# A nanobody against a bacterial chlorite dismutase family protein

The nanobody covers a largely helical patch on its target, a bacterial chlorite dismutase family protein, where hydrophobic and aromatic side chains lie among charged ones. All structures here are modelled, and every verdict on binding comes from a prediction rather than an experiment.

Target: MTMIGRTYSSGREPNLEEWLLNKPLQNALNPDFPWAIWYPLRRNPEFYRLEHRERGRILGEHAMLGRSYAADGHASDIRLACFGLDTNDNEFVIGLVGPDLYPLSRLIQDMRSTEQTTKYIESLGPFFIGKVRQRFATCF

Starting nanobody: QVQLQESGGGLVQAGGSLRLSCAVSGISFSTSMFYWYRQAPGKQRELVAIITSKDGTFYADSAKGRFTISRDNTKNTVYLQMDNLKPEDTAVYYCNAFTPKGDYWGQGTQVTVSS

The two are predicted to dock like this:
């Protein structure tokens, strides 16, 4: 199964280069993050019929948990938009990376209680779990 | 050794309030996430509330508007304020702490709401 995505901006980032380029690369290449879980998702159409404020509230719930895991060093993410790039019509591909596998799994478990996951996810997964064997600096 | 000890449970009439406490030792409290779960007789354990290390909160639908989770980093204690209690809130309430290597559970405290 091949999944293709691109980095994207929400329009609220204070430093576009940091969010689109530097941070995803730092997460992918961080030697302290040997564990990764990659998974696609697609929301159901009803999510996009919500008013912007309600959509923001639902996404804010998800973001709060993700930020706490990231701030504590348990999990960081790489978020890729897939619109038109995925043969299974997934909308996003998420990479979760971290020093240990259990926190990545626990974050996914916590997310299952959120309103987005209970009401507005049409498909979630499959999940691809791996541990880094080799890294190549972009030498860059 | 991580220890979580719940207290504050008891018998209360419907419409009343209780405040549960969870005293935590043996982990870095300020960087940990904490949970309240409950389990009624014959039912599966269910999530009630989460508090993150950044004081973000999440509530199950059954708790929204009535329950408030909070934490006090100076006392290493997590709280669950329960207001407008209903008989269906009767359960053993468990404190849960998340760490990178696993999780830890308290022994639970019984809450009984009479009609």
């Amino acid at each position: 199964m091949t999944m293709i995505g691109r980095t994207y901006s929400s329009g609220r980032e204070p430093n576009l280069e940091e969010w689109l380029l530097n941070k995803p690369l730092q997460n992918a290449l961080n030697p302290d993050f040997p564990w990764a879980i990659w998974y696609p998702l697609r929301r159901n159409p009803e999510f996009y019929r919500l008013e912007h404020r309600e959509r923001g509230r639902i996404l804010g719930e998800h973001a709060m948990l993700g930020r706490s895991y990231a701030a504590d060093g348990h999990a960081s993410d790489i978020r890729l938009a897939c619109f038109g790039l995925d043969t299974n019509d997934n909308e996003f591909v998420i990479g979760l990376v971290g020093p240990d596998l259990y926190p990545l799994s626990r974050l996914i478990q916590d997310m299952r209680s959120t309103e987005q996951t209970t009401k507005y996810i049409e498909s979630l997964g499959p999940f691809f779990i791996g541990k880094v064997r080799q890294r190549f600096a972009t030498c860059f | 050794q991580v220890q979580l000890q719940e207290s504050g449970g008891g018998l209360v009439q419907a419409g009343g309030s209780l405040r549960l406490s969870c005293a935590v030792s043996g982990i870095s409290f300020s960087t940990s996430m904490f949970y309240w779960y409950r389990q009624a007789p014959g039912k599966q354990r269910e999530l009630v509330a989460i508090i993150t290390s950044k004081d973000g909160t999440f509530y199950a639908d059954s708790a929204k508007g009535r329950f408030t989770i909070s934490r006090d980093n100076t006392k290493n204690t997590v709280y669950l304020q329960m207001d407008n209690l209903k008989p269906e809130d009767t359960a053993v309430y468990y404190c849960n702490a998340f760490t990178p290597k696993g999780d830890y559970w308290g022994q639970g405290t019984q809450v009984t709401v009479s009609s």

Numbering is sequential along each chain, without an antibody scheme. Each round mutates the template, meaning the best nanobody so far.

## Round 1: T52S

Thr52, in the binder's CDR2, rests against target Met64 and Ser68. Serine is predicted to destabilize the complex greatly, and no reliable pose emerges. Threonine's methyl group may supply packing that this template needs, and it stays.

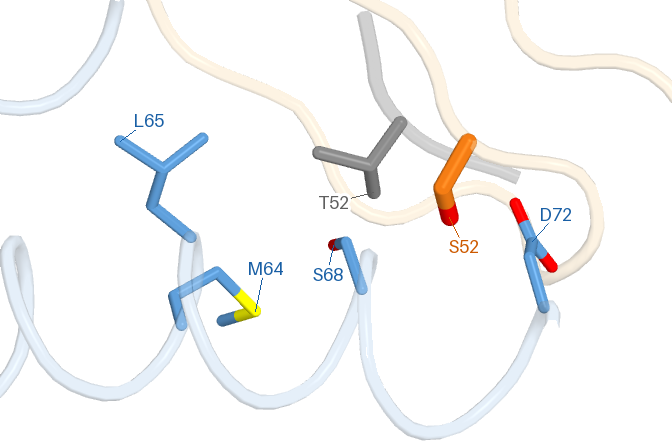
T52S near target Met64, Leu65, Ser68 and Asp72, with the old side chain gray, the new one orange and target residues blue. Dashes in these pictures mark polar contacts in a single prediction; the description keeps to bonds found in a majority of the models.

## Round 2: T52G

Glycine removes the whole side chain that meets target Met64 and Ser68. It comes out far behind in the prediction, with its placement uncertain. Lost packing and a looser loop could both contribute.

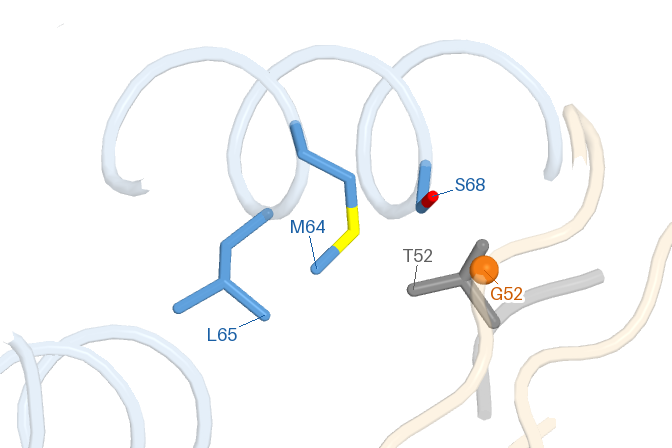
T52G near target Met64, Leu65 and Ser68.

## Round 3: K101R

Lys101 in CDR3 has no lasting contact with the target. Arginine leaves predicted stability about unchanged. It keeps the charge and finds no steady partner either, so the template retains lysine.

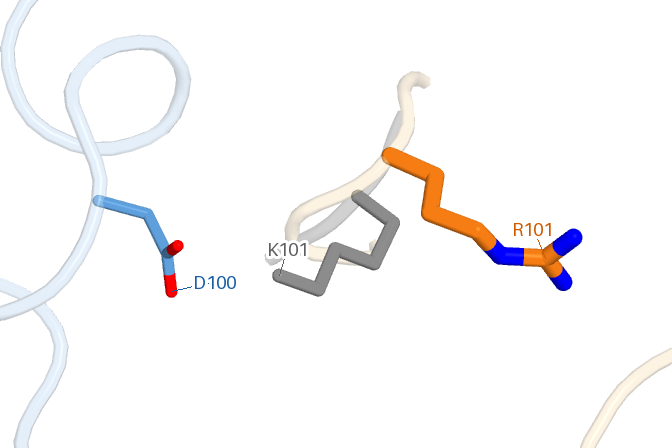
K101R near target Asp100.

## Round 4: F98Q

Phe98 in CDR3 nestles among target Tyr69, His74, Tyr102, Pro103 and Arg106. With glutamine, the prediction shows a large destabilization and no dependable binding arrangement. A polar amide is probably a poor filling for this ring-lined pocket.

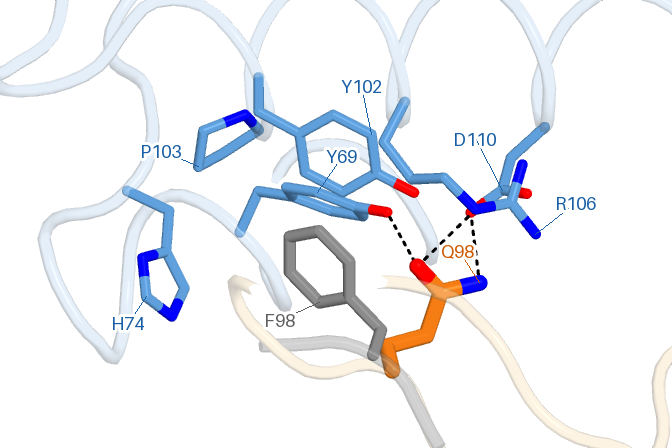
F98Q among target Tyr69, His74, Tyr102, Pro103, Arg106 and Asp110.

## Round 5: S53N/N96D

Binder Ser53 hydrogen-bonds to target Ser68 and Asp72, and binder Asn96 to target Arg106. The pair comes out behind in the prediction, and the model cannot place it with confidence. Either mutation could disturb those bonds. The starting design remains the template.

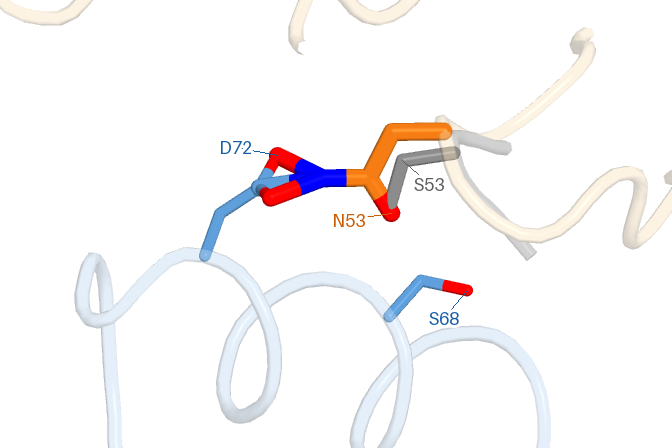
S53N near target Ser68 and Asp72.

## Round 6: G102R

Gly102 in CDR3 makes no steady target contact. Arginine is predicted to stabilize the complex and enters the template. It only grazes target Tyr102, too little to explain the gain.

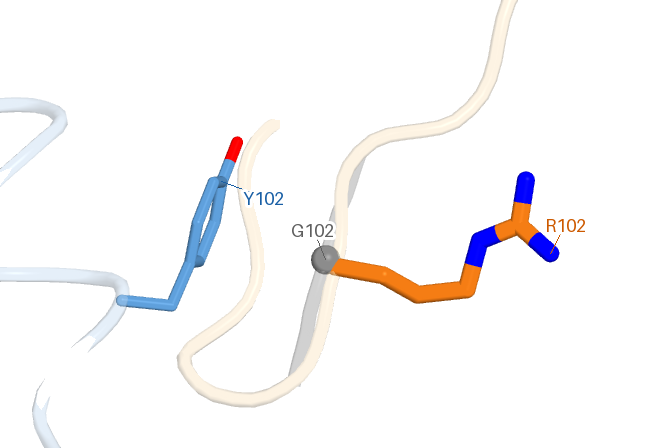
G102R near target Tyr102.

## Round 7: F98V

Valine replaces the ring that sits in the pocket between target Tyr69 and Arg106. The variant falls behind in the prediction. Val98 merely brushes target His74, Tyr102 and Arg106, and the pose shifts, drawing binder Phe58 off target Glu61 and Thr114. Valine is hydrophobic but seems too short to fill the space.

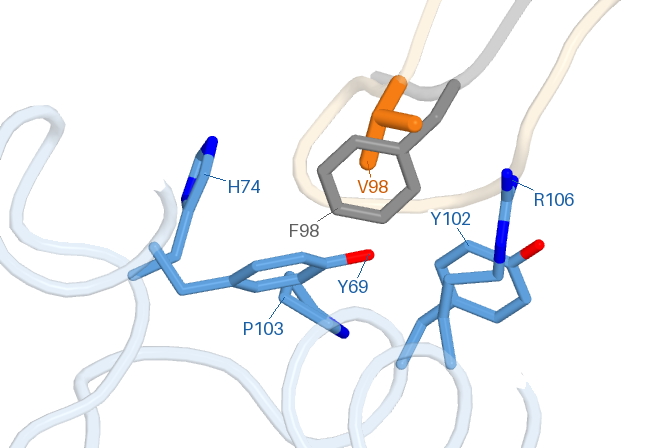
F98V among target Tyr69, His74, Tyr102, Pro103 and Arg106.

## Round 8: F98M

Methionine takes the place of the same ring, which touches target Tyr69, His74, Tyr102, Pro103 and Arg106. It comes out ahead in the prediction and is carried forward. Met98 keeps all these partners, while binder Tyr35 loses target Asp110 and binder Phe58 trades target Thr114 for Met64. A long, flexible, nonpolar chain may fit the pocket more comfortably than a rigid ring.

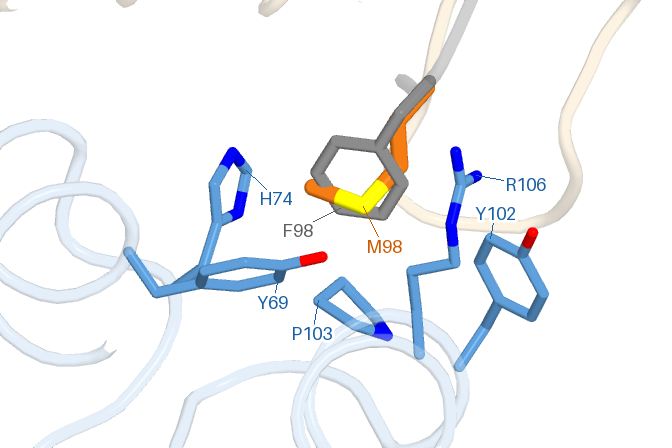
F98M among target Tyr69, His74, Tyr102, Pro103 and Arg106.

## Round 9: R102G

Binder Arg102, in light contact with target Tyr102, reverts to glycine. The reversal is predicted to destabilize the complex, so arginine stays. The light contact persists, but binder Met33 loses target Asp72 and His74. Arginine may therefore act indirectly, perhaps through the shape of CDR3.

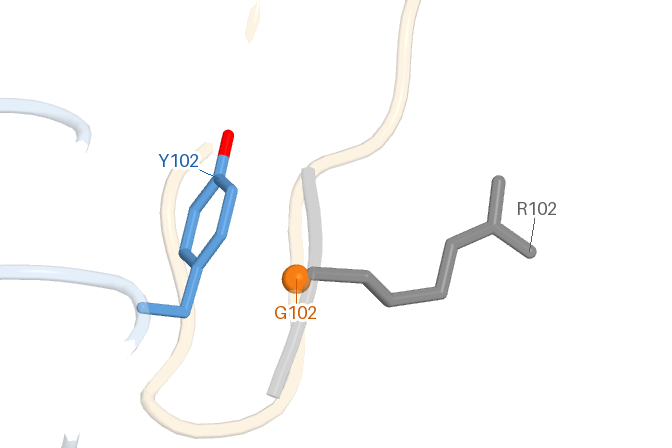
R102G near target Tyr102.

## Round 10: S32D/N96Y

Ser32 in CDR1 skims target Asp72, and binder Asn96 hydrogen-bonds to target Arg106. Together the mutations land far behind in the prediction. The nanobody adopts a different pose, with its Asp32 lacking a steady partner and its Tyr96 just reaching target Ser113. Repulsion from target Asp72 or tyrosine's bulk could be responsible.

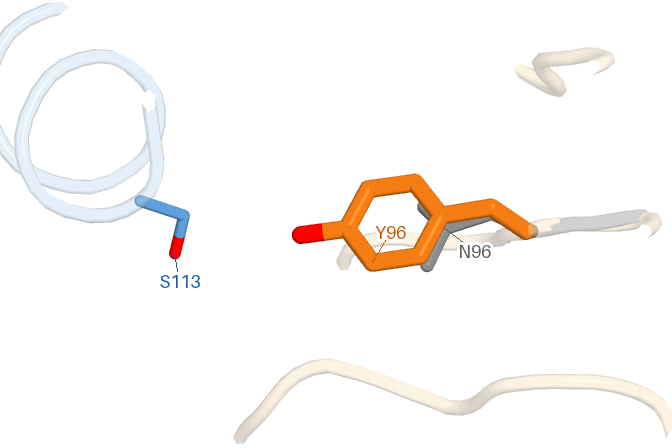
N96Y near target Ser113, with the old binder laid onto the new pose.

## Round 11: I50Y/F58V

In CDR2, Ile50 lightly touches target Leu65 and Asp110, while Phe58 lies against target Glu61, Met64 and Leu65. A large destabilization is predicted for the pair, with no trustworthy pose. Tyrosine may crowd the interface, or valine may leave the helix's hydrophobic face uncovered.

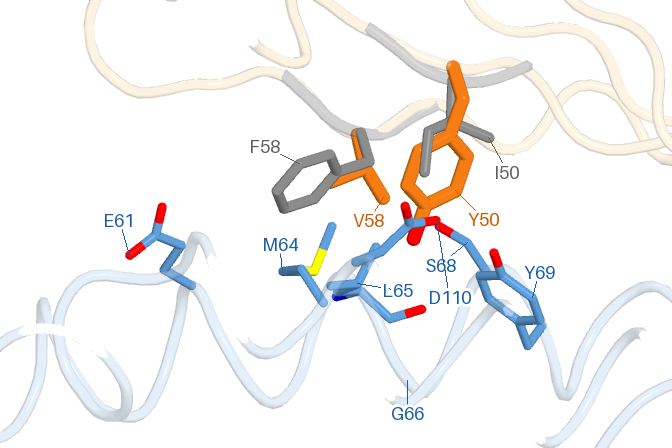
I50Y/F58V laid onto the template's pose, near target Glu61, Met64, Leu65, Ser68, Tyr69 and Asp110.

## Round 12: D103T

Binder Asp103 forms a salt bridge with target Arg106, and both packs against and hydrogen-bonds to target Tyr102. Threonine comes out behind in the prediction and is dropped. It keeps the packing but offers target Arg106 only a hydrogen bond, suggesting that the negative charge matters.

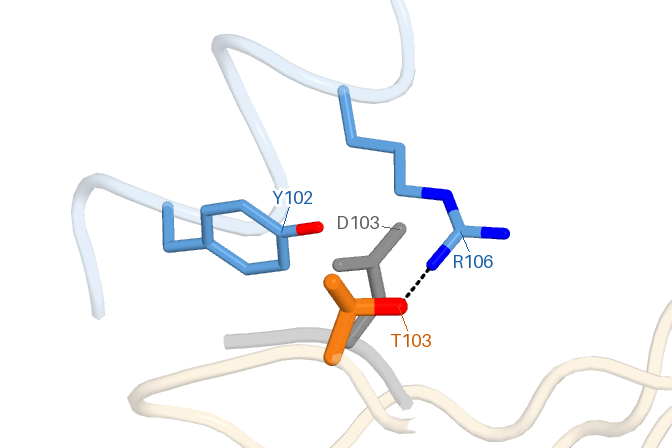
D103T near target Tyr102 and Arg106.

## Round 13: G56I

Gly56 in CDR2 has no regular partner on the target. Isoleucine is predicted to stabilize the complex and joins the template. It settles against target Ala71, plausibly adding a small hydrophobic contact.

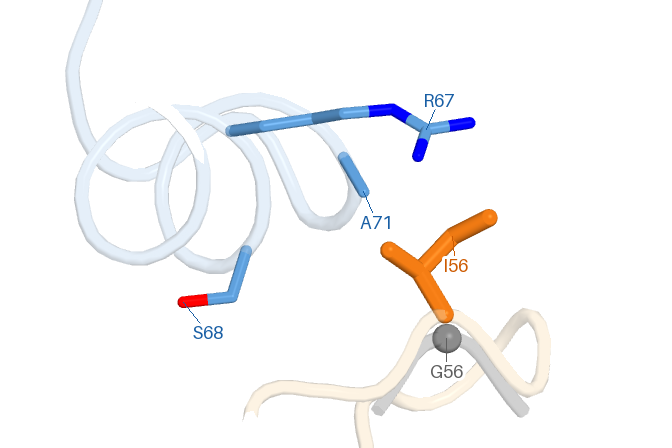
G56I near target Arg67, Ser68 and Ala71.

## Round 14: I56W

Binder Ile56, resting on target Ala71, becomes tryptophan. The prediction puts this variant behind, so isoleucine remains. Tryptophan touches the same alanine, and the contacts leave the loss unexplained, though its bulk may be awkward here.

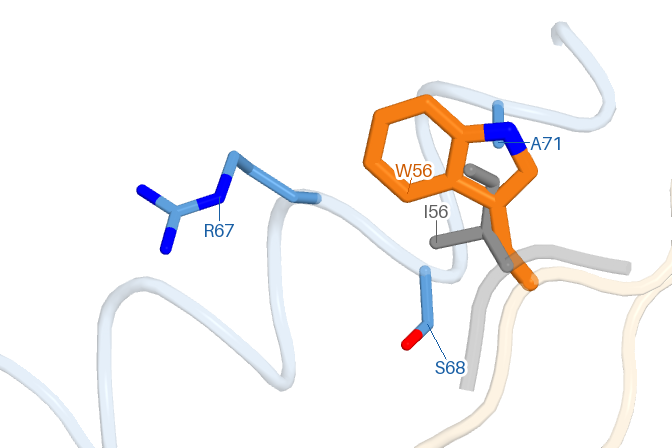
I56W near target Arg67, Ser68 and Ala71.

## Round 15: K101M

Binder Lys101 now sits at the fringe of target Asp100 and Tyr102. Methionine comes out level in the prediction and is not adopted. It retains only a faint contact with the tyrosine, so the positive charge seems to contribute little.

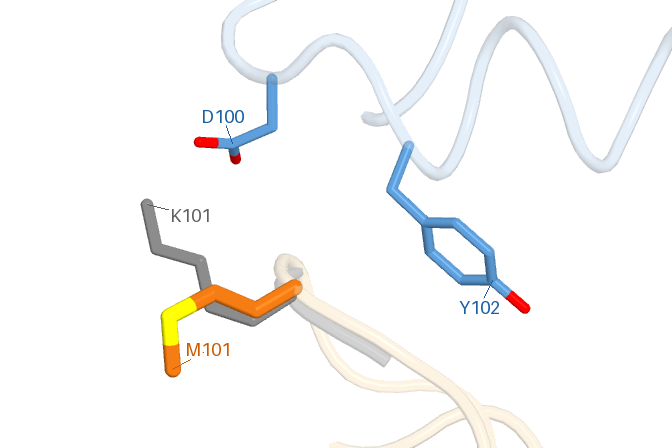
K101M near target Asp100 and Tyr102.

## Round 16: T52V/F58R

Binder Thr52 leans on target Ser68 and Asp72, and binder Phe58 on target Glu61, Met64 and Leu65. The combination is predicted to destabilize the complex severely, leaving its pose unresolved. It removes a hydroxyl and puts a charge against a partly hydrophobic patch, and either could be costly.

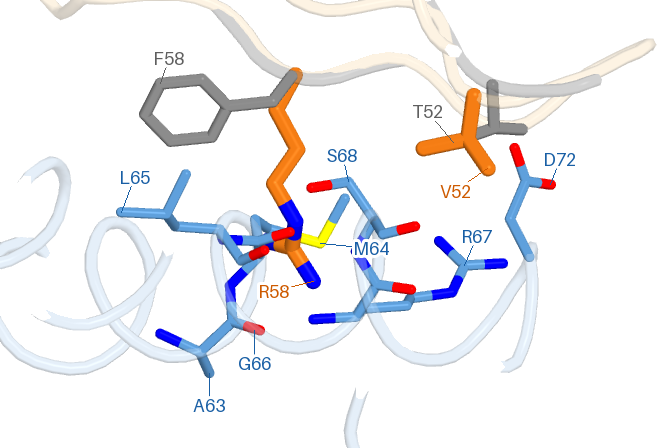
T52V/F58R laid onto the template's pose, near target Met64, Leu65, Ser68 and Asp72.

## Round 17: M33R/T52S

Met33 in CDR1 contacts target Tyr69, Asp72 and His74, while binder Thr52 meets target Ser68 and Asp72. The pair comes out ahead in the prediction and becomes the template.

Binder Arg33 forms salt bridges with target Asp72 and Asp110, hydrogen-bonds to the side chain and backbone of target Ser68, and lies against target Tyr69. Binder Ser52 keeps only slight contacts, Tyr35 regains target Asp110, and Ile56 leaves target Ala71. Arginine suits the acidic surroundings and may make threonine's packing dispensable, while serine may give it room. Neither is tested alone on this template, so the credit goes to the pair.

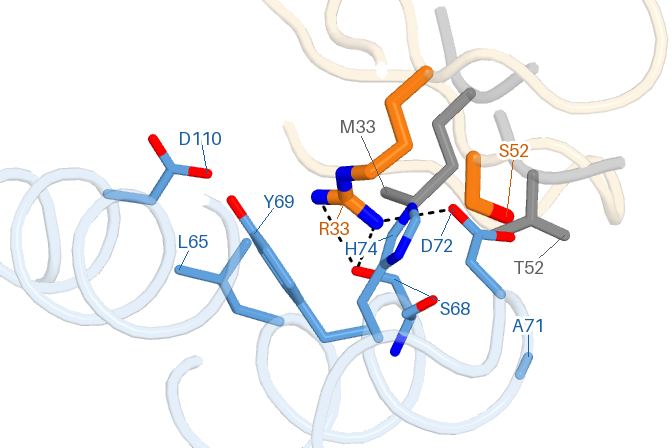
M33R/T52S near target Ser68, Tyr69, Asp72, His74 and Asp110.

## Round 18: R33Y

Tyrosine replaces binder Arg33, which links target Asp72 and Asp110 and also contacts Ser68 and Tyr69. Destabilization is predicted, and arginine is kept. Tyr33 hydrogen-bonds to target Ser68, Asp72 and the Tyr69 backbone, but cannot form the salt bridges. Charge pairing appears to be worth more here than neutral hydrogen bonds.

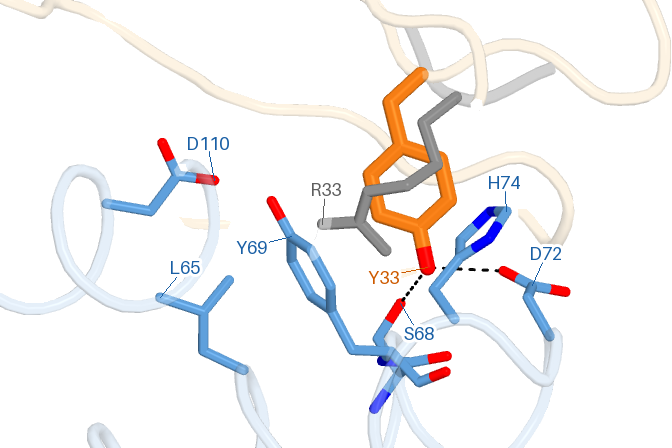
R33Y near target Ser68, Tyr69, Asp72, His74 and Asp110.

## What the target asks of a binder

The best design is the round 17 template, carrying M33R/T52S/G56I/F98M/G102R. It comes out far ahead of the start in the prediction, with a confidently modelled interface.

Final nanobody: QVQLQESGGGLVQAGGSLRLSCAVSGISFSTSRFYWYRQAPGKQRELVAIISSKDITFYADSAKGRFTISRDNTKNTVYLQMDNLKPEDTAVYYCNAMTPKRDYWGQGTQVTVSS

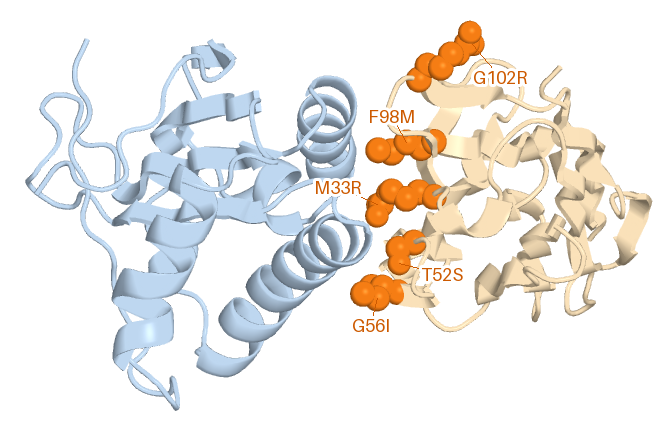
The final complex, with the target pale blue, the binder pale orange and side chains that differ from the start as orange spheres.

The predictions favor a long nonpolar side chain at binder position 98, in the pocket of target Tyr69, His74, Tyr102, Pro103 and Arg106. Methionine does best, followed by phenylalanine. They also favor complementary charges: binder Arg33, accompanied by Ser52, between target Asp72 and Asp110, and binder Asp103 against target Arg106.

Around this core, they prefer isoleucine at binder position 56, which finally rests on target Met64 and Ser68, and arginine at binder position 102, for unclear reasons. Binder position 101 accepts lysine, arginine or methionine. Binder Phe58 covers target Leu65, while binder Ser53 and Asn96 hydrogen-bond to target Asp72 and Arg106, respectively. These and binder Ile50 look worth keeping, although they are only ever mutated in pairs.

On the binder, the predictions argue against a short or polar residue at 98, tryptophan at 56, losing the charge at 33 or 103, and shrinking Thr52 on its own.